The starting design was a 70-residue helical minibinder that set its first and third helices against the β-sheet of its target, an HPr domain-containing protein from Luteococcus. All structures and binding outcomes described here were predicted by computation, and none was measured.

Target sequence: MRQQTVTVTIPGGIHARIAAELAAVVAAHTSSVFLMAGRMTSLARSWEVLGLGVSQGEQVTVIADGRDEEQALAAVVALLGH

Starting design: DNKAVNDVIYEVARRVILEAGGTFSDDDEREVLAEVEKRLKALGISVLEKHLRIMIKATAQEILRELANQ

On binder helix 1, Asn2 and Asn6 hydrogen-bonded to the backbone of target Thr41, while Tyr10 lay against target Arg39 and hydrogen-bonded to it. On helix 3, His51, Ile54 and Met55 gathered around target Phe34. Farther along that helix, Lys57 rested on target Met1, Gln61 hydrogen-bonded to target Gln3, and Glu66 formed a salt bridge with target Arg39. Each change was made to the parent, meaning the best binder design up to that point.

The first trial, E62D, ranked worse than the starting design. Glu62, on helix 3, had only grazed target Met36 and Gly38, and the aspartate variant could not be placed with confidence. Aspartate keeps the charge on a side chain shorter by one carbon, but such marginal contacts did not explain why the shortening mattered.

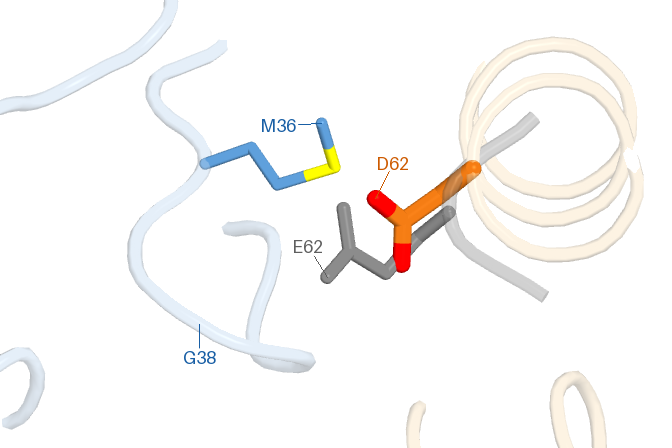
E62D beside target Met36 and Gly38, with the old side chain in gray, the new one in orange and target residues in blue. These views use one predicted model apiece and draw its polar contacts as dashes; the text goes by what most predictions agree on, which may be fewer bonds.

N2W, near the start of helix 1, was predicted to be strongly deleterious. Asn2 had bonded to the backbone of target Thr41 and leaned against target Glu48, whereas tryptophan gave no reliable binding arrangement. A small amide is well suited to approaching an exposed backbone, and the bulky indole probably could neither fit there nor reproduce the bond.

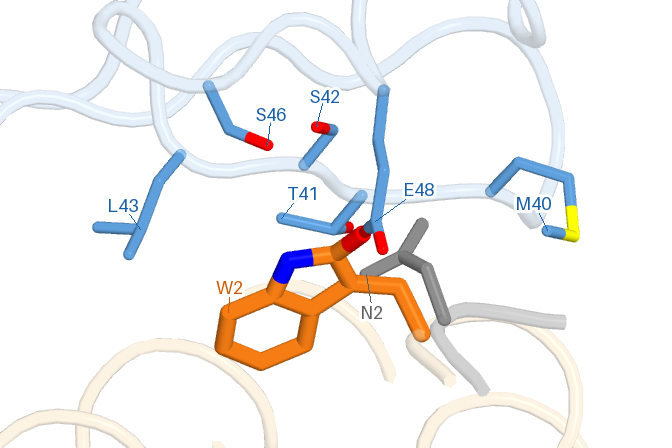
N2W with target Met40, Thr41, Ser42, Leu43, Ser46 and Glu48.

With Q61H, predicted affinity decreased. The hydrogen bond from binder Gln61 to Gln3, on a target strand, gave way to a faint touch. Histidine can also donate and accept hydrogen bonds, but its rigid ring may have been unable to match the reach and angle of glutamine.

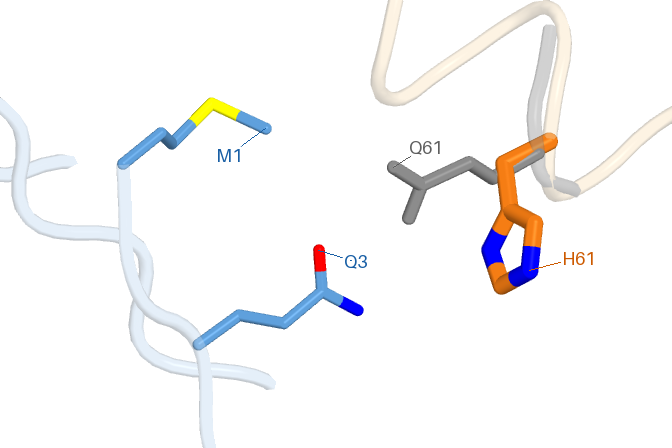
Q61H near target Met1 and Gln3.

A58V was predicted to stabilize the complex and became the new parent. From the middle of helix 3, Ala58 had scarcely reached target Met36, Thr41 and Ile63. Valine settled against target Met1, Met36 and Ile63. Its extra methyl groups apparently filled space that alanine had left open over this nonpolar patch.

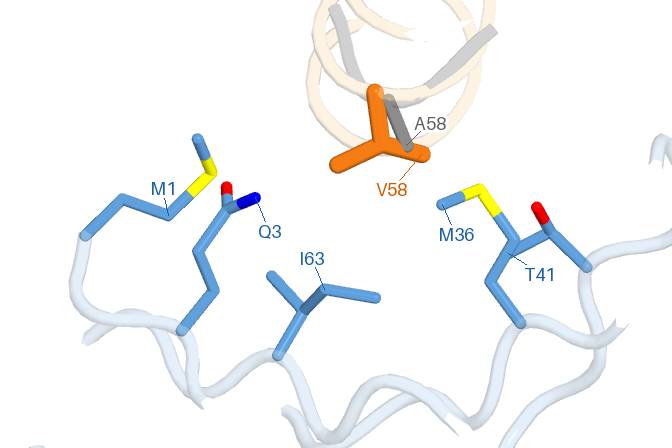
A58V among target Met1, Gln3, Met36, Thr41 and Ile63.

K3F left predicted affinity about the same, and the change was not kept. Lys3 on helix 1 had brushed target Met40, and phenylalanine made fuller contact with it. Aromatic rings often pair well with methionine, but here the added contact brought no evident advantage.

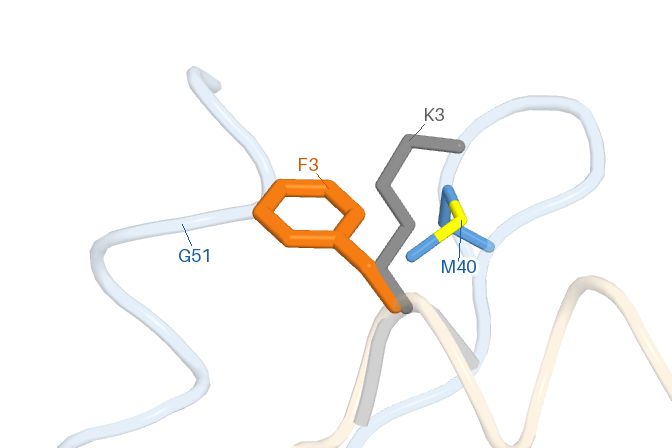
K3F with target Met40 and Gly51.

The H51I variant ranked worse than its parent. Binder His51 had lain against both Phe34 and Leu43 of the target sheet, while isoleucine retained only Phe34. The flat imidazole seemed to span this surface better than a branched aliphatic group, despite being less hydrophobic.

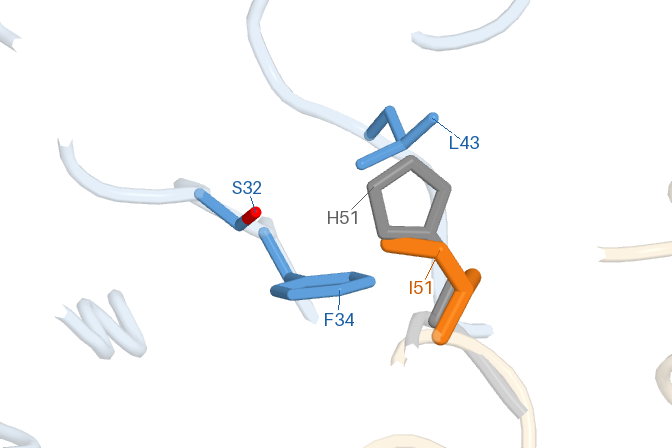
H51I beside target Ser32, Phe34 and Leu43.

Q61F sharply decreased predicted affinity. Phenylalanine gave up the hydrogen bond to target Gln3 and found no lasting contact in exchange. Binder Val58, about one helical turn away, also lost its contact with target Met1, suggesting that the ring disturbed nearby packing as well as removing a polar partner.

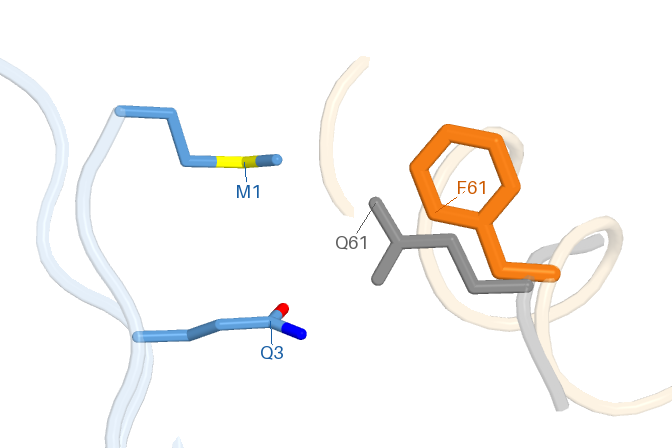
Q61F with target Met1 and Gln3.

The charge reversal E66K was predicted to be neutral, so the parent stood. The salt bridge from binder Glu66 to target Arg39 disappeared, lysine made no persistent contact, and binder Val58 again parted from target Met1. Neither interaction appeared essential. An ion pair near the end of a helix may contribute little if water can solvate the separated charges nearly as well.

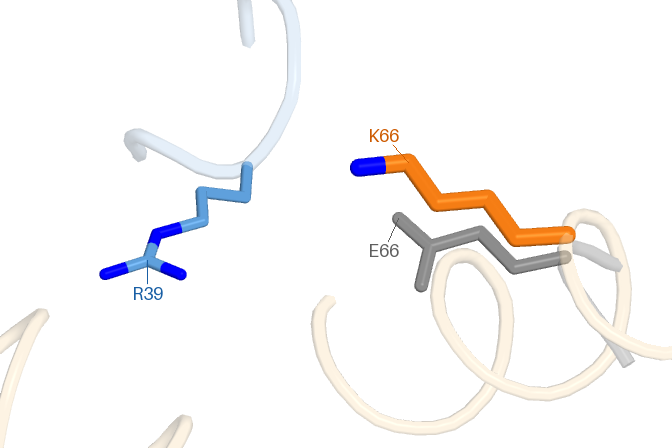
E66K and target Arg39.

K3R ranked level with the parent and was set aside. Arginine, like lysine, only skimmed target Met40. Together with the phenylalanine result, this suggested that binder position 3 was peripheral and tolerated quite different side chains.

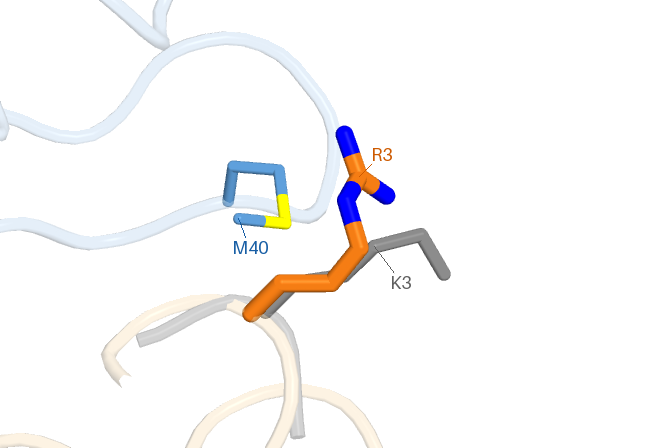
K3R next to target Met40.

I54W was predicted to destabilize the complex severely. Binder Ile54 had fitted against Phe34 and Asp65 on the target's strands, and with tryptophan no dependable placement emerged. A helix lying on a sheet has little freedom to make room for a much larger side chain, so crowding was a plausible cause.

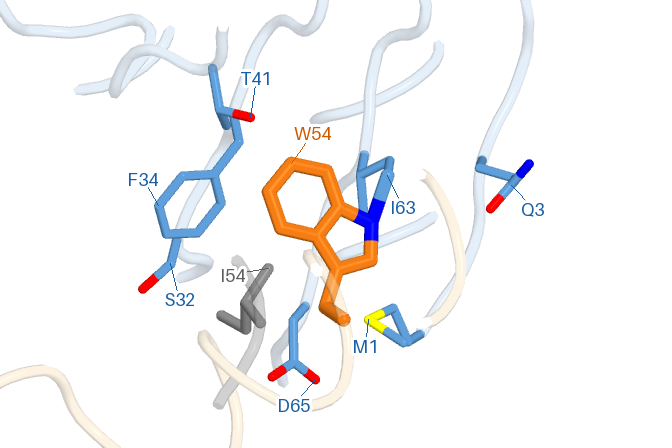
I54W amid target residues including Ser32, Phe34, Ile63 and Asp65.

V58W ranked far worse than the parent. Valine had nestled among target Met1, Met36 and Ile63, but the position of the tryptophan variant was uncertain. The space that accepted the step from alanine to valine was probably too small for an indole.

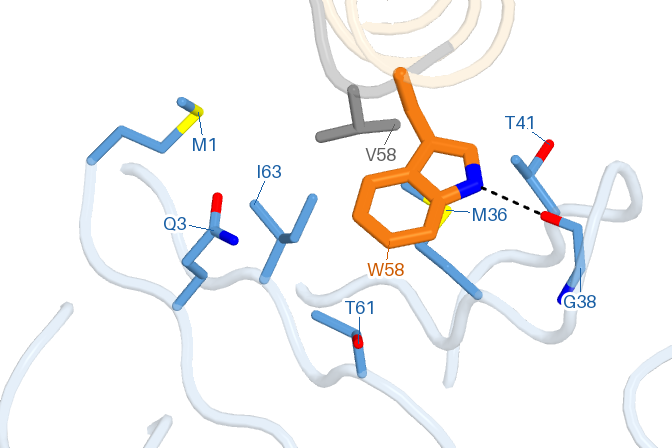
V58W with nearby target residues including Met1, Met36, Thr41 and Ile63.

E62Y increased predicted affinity and was carried forward alongside A58V. Where glutamate had hardly met the target, tyrosine lay against Met36 and the adjoining loop residues Gly38 and Arg39. A salt bridge also appeared between binder Asp7 and target Arg39. The broad ring likely covered this junction of strand and loop more fully, and it may have helped orient the arginine toward helix 1.

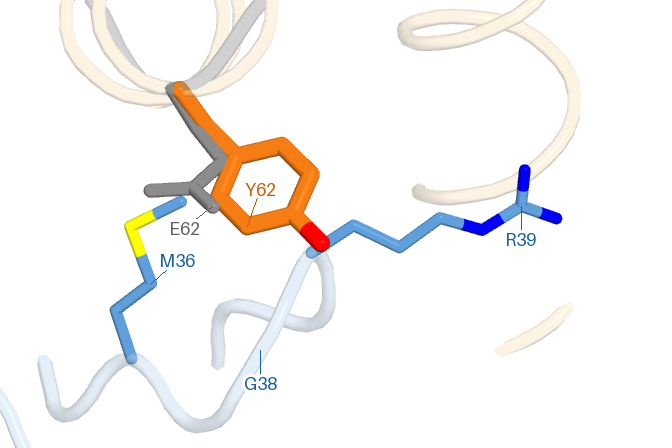
E62Y beside target Met36, Gly38 and Arg39.

On the new parent, V58Y was predicted to be highly deleterious. Valine had contacted target Met36 and Ile63 in this background. Tyrosine kept both, reached target Met1 and Gln3, and hydrogen-bonded to Gln3, while binder Ile54 gained contact with Met1. However, binder Gln61 lost its own bond to Gln3, and binder Lys3 came away from target Met40. The large ring may have displaced Gln61 and shifted the seating of the binder, at a cost that its new contacts could not repay.

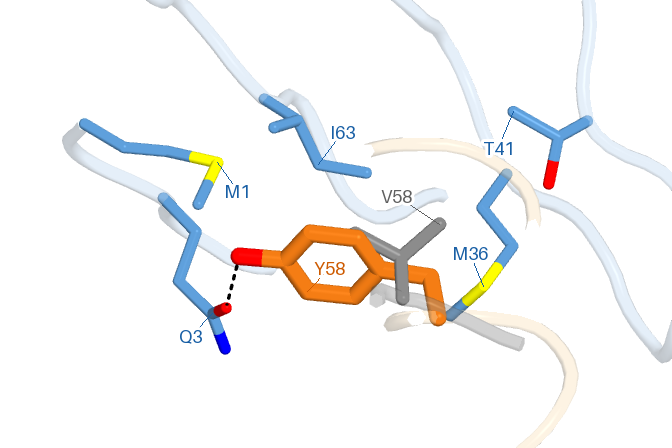
V58Y among target Met1, Gln3, Met36, Thr41 and Ile63.

Predicted affinity decreased with Q61L. Leucine is close to glutamine in size but has no polar group, and it made only glancing contact with target Gln3. The result pointed to the amide's hydrogen bond, more than its volume, as the useful feature of binder Gln61.

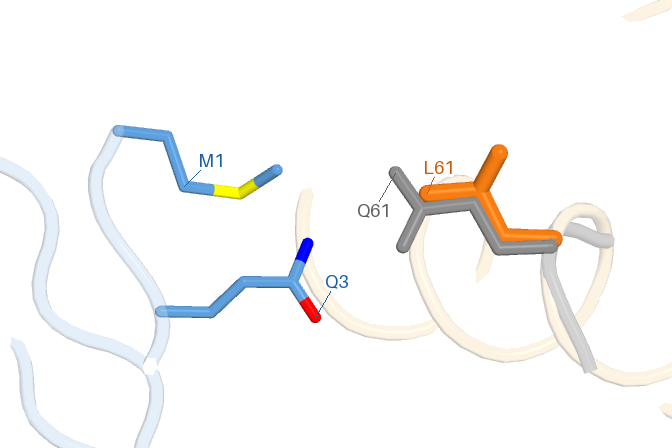
Q61L near target Met1 and Gln3.

The reversion V58A ranked worse than the parent. Close contact with target Met36 and Ile63 dwindled to a light touch on those residues and target Thr41. Valine thus remained preferable with binder Tyr62 present, consistent with a site that alanine underfilled and the large aromatics overfilled.

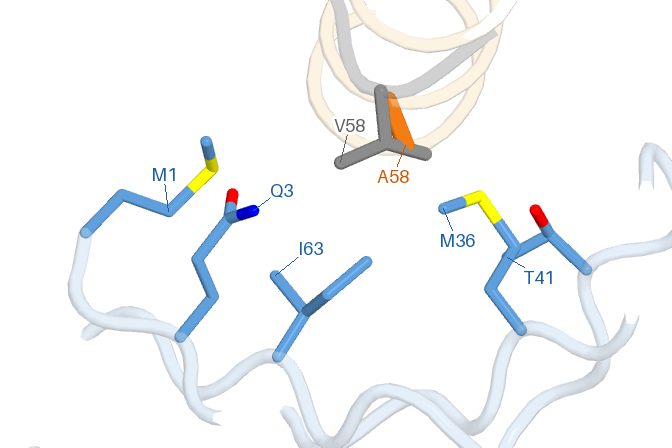
V58A with target Met1, Gln3, Met36, Thr41 and Ile63.

M55Q was predicted to be beneficial and joined the changes in the parent. Binder Met55 had rested against target Phe34 and Thr41. Glutamine preserved the Phe34 contact and hydrogen-bonded to Thr41, and binder Asn6 gained a further hydrogen bond to the same threonine. A side chain of similar length with a polar tip seemed to suit this boundary between an aromatic ring and a hydroxyl group.

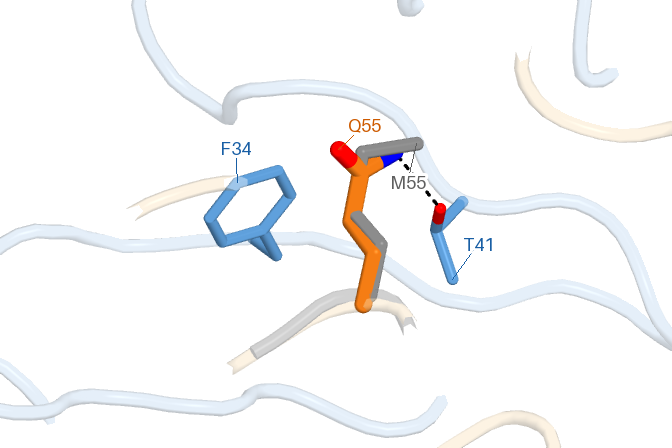
M55Q beside target Phe34 and Thr41.

K57W brought a large decrease in predicted affinity. Tryptophan lay against target Met1, as lysine had, but binder Val58 lost its contact with Met1 and binder Gln61 lost its bond to target Gln3. The penalty probably arose through these neighbors, with the indole unsettling the fit around the target's N-terminus.

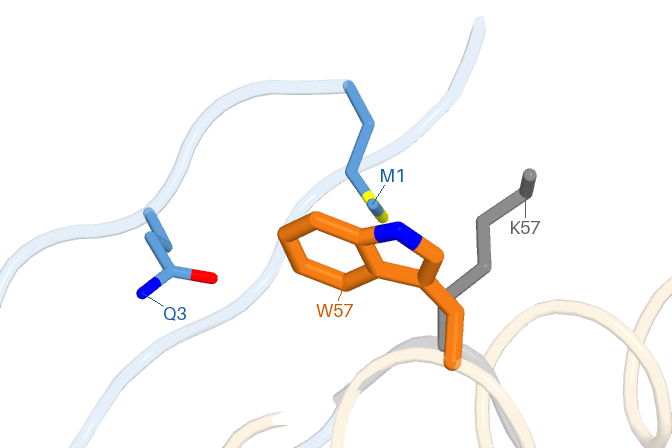
K57W with target Met1 and Gln3.

Q61M was predicted to destabilize the complex. Methionine could not replace the hydrogen bond to target Gln3 and held no consistent contact, while binder Tyr62 lost its packing against target Met36. Length and flexibility like those of glutamine were apparently insufficient without the amide.

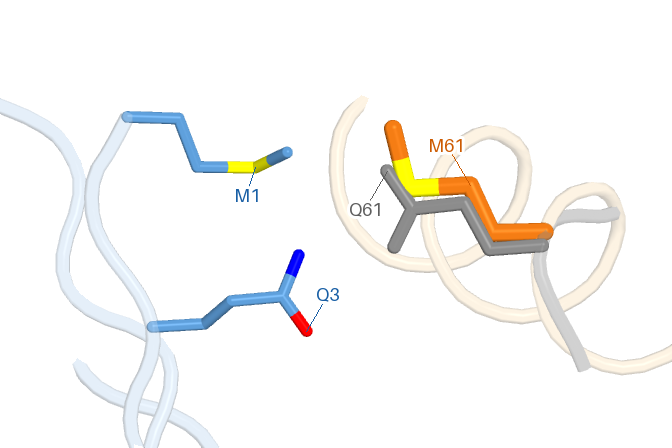
Q61M alongside target Met1 and Gln3.

The N6W variant ranked far worse than the parent. Binder Asn6 had contacted target Met40 and Thr41, bonding to both the backbone and the side chain of the threonine. Tryptophan retained only the Met40 contact, and the salt bridge from binder Asp7 to target Arg39 was lost too. As at binder position 2, a large ring seemed a poor substitute for a compact polar anchor.

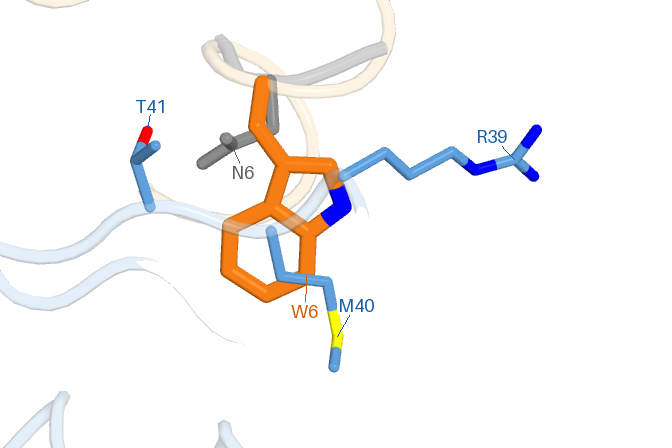
N6W near target Arg39, Met40 and Thr41.

The best design overall was M55Q+A58V+E62Y. It ranked far better than the starting design, and its interface was predicted with confidence.

Final design: DNKAVNDVIYEVARRVILEAGGTFSDDDEREVLAEVEKRLKALGISVLEKHLRIQIKVTAQYILRELANQ

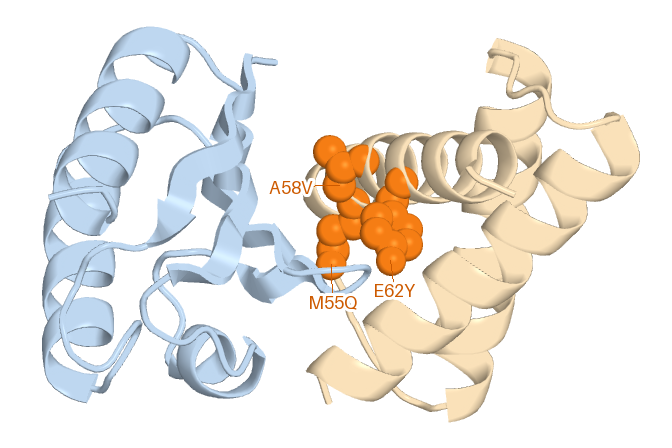
The whole final complex, with the target in pale blue, the binder in pale orange and the side chains changed by M55Q+A58V+E62Y as orange spheres.

Against this target, the predictions favored a binder that covered the sheet with closely fitted side chains and met its polar groups with amides. On helix 3, that meant His51 and Ile54 against target Phe34, a small branched valine at position 58 over target Met36 and Ile63, and tyrosine at position 62 against target Met36 and the Gly38–Arg39 loop. The preferred polar anchors were binder Asn2, Asn6 and Gln55 around target Thr41, together with binder Gln61 facing target Gln3, where histidine, phenylalanine, leucine and methionine all ranked worse. Binder positions 3 and 66 tolerated the changes tried.

The predictions disfavored removing those amides, shrinking binder position 58 to alanine, or placing isoleucine at 51 or aspartate at 62. They weighed most heavily against large rings at sites that were already well fitted: tryptophan at binder positions 2, 6, 54, 57 and 58, tyrosine at 58 and phenylalanine at 61. Added bulk improved predicted binding only where the original side chain had made little contact and the surrounding hydrogen bonds could be kept.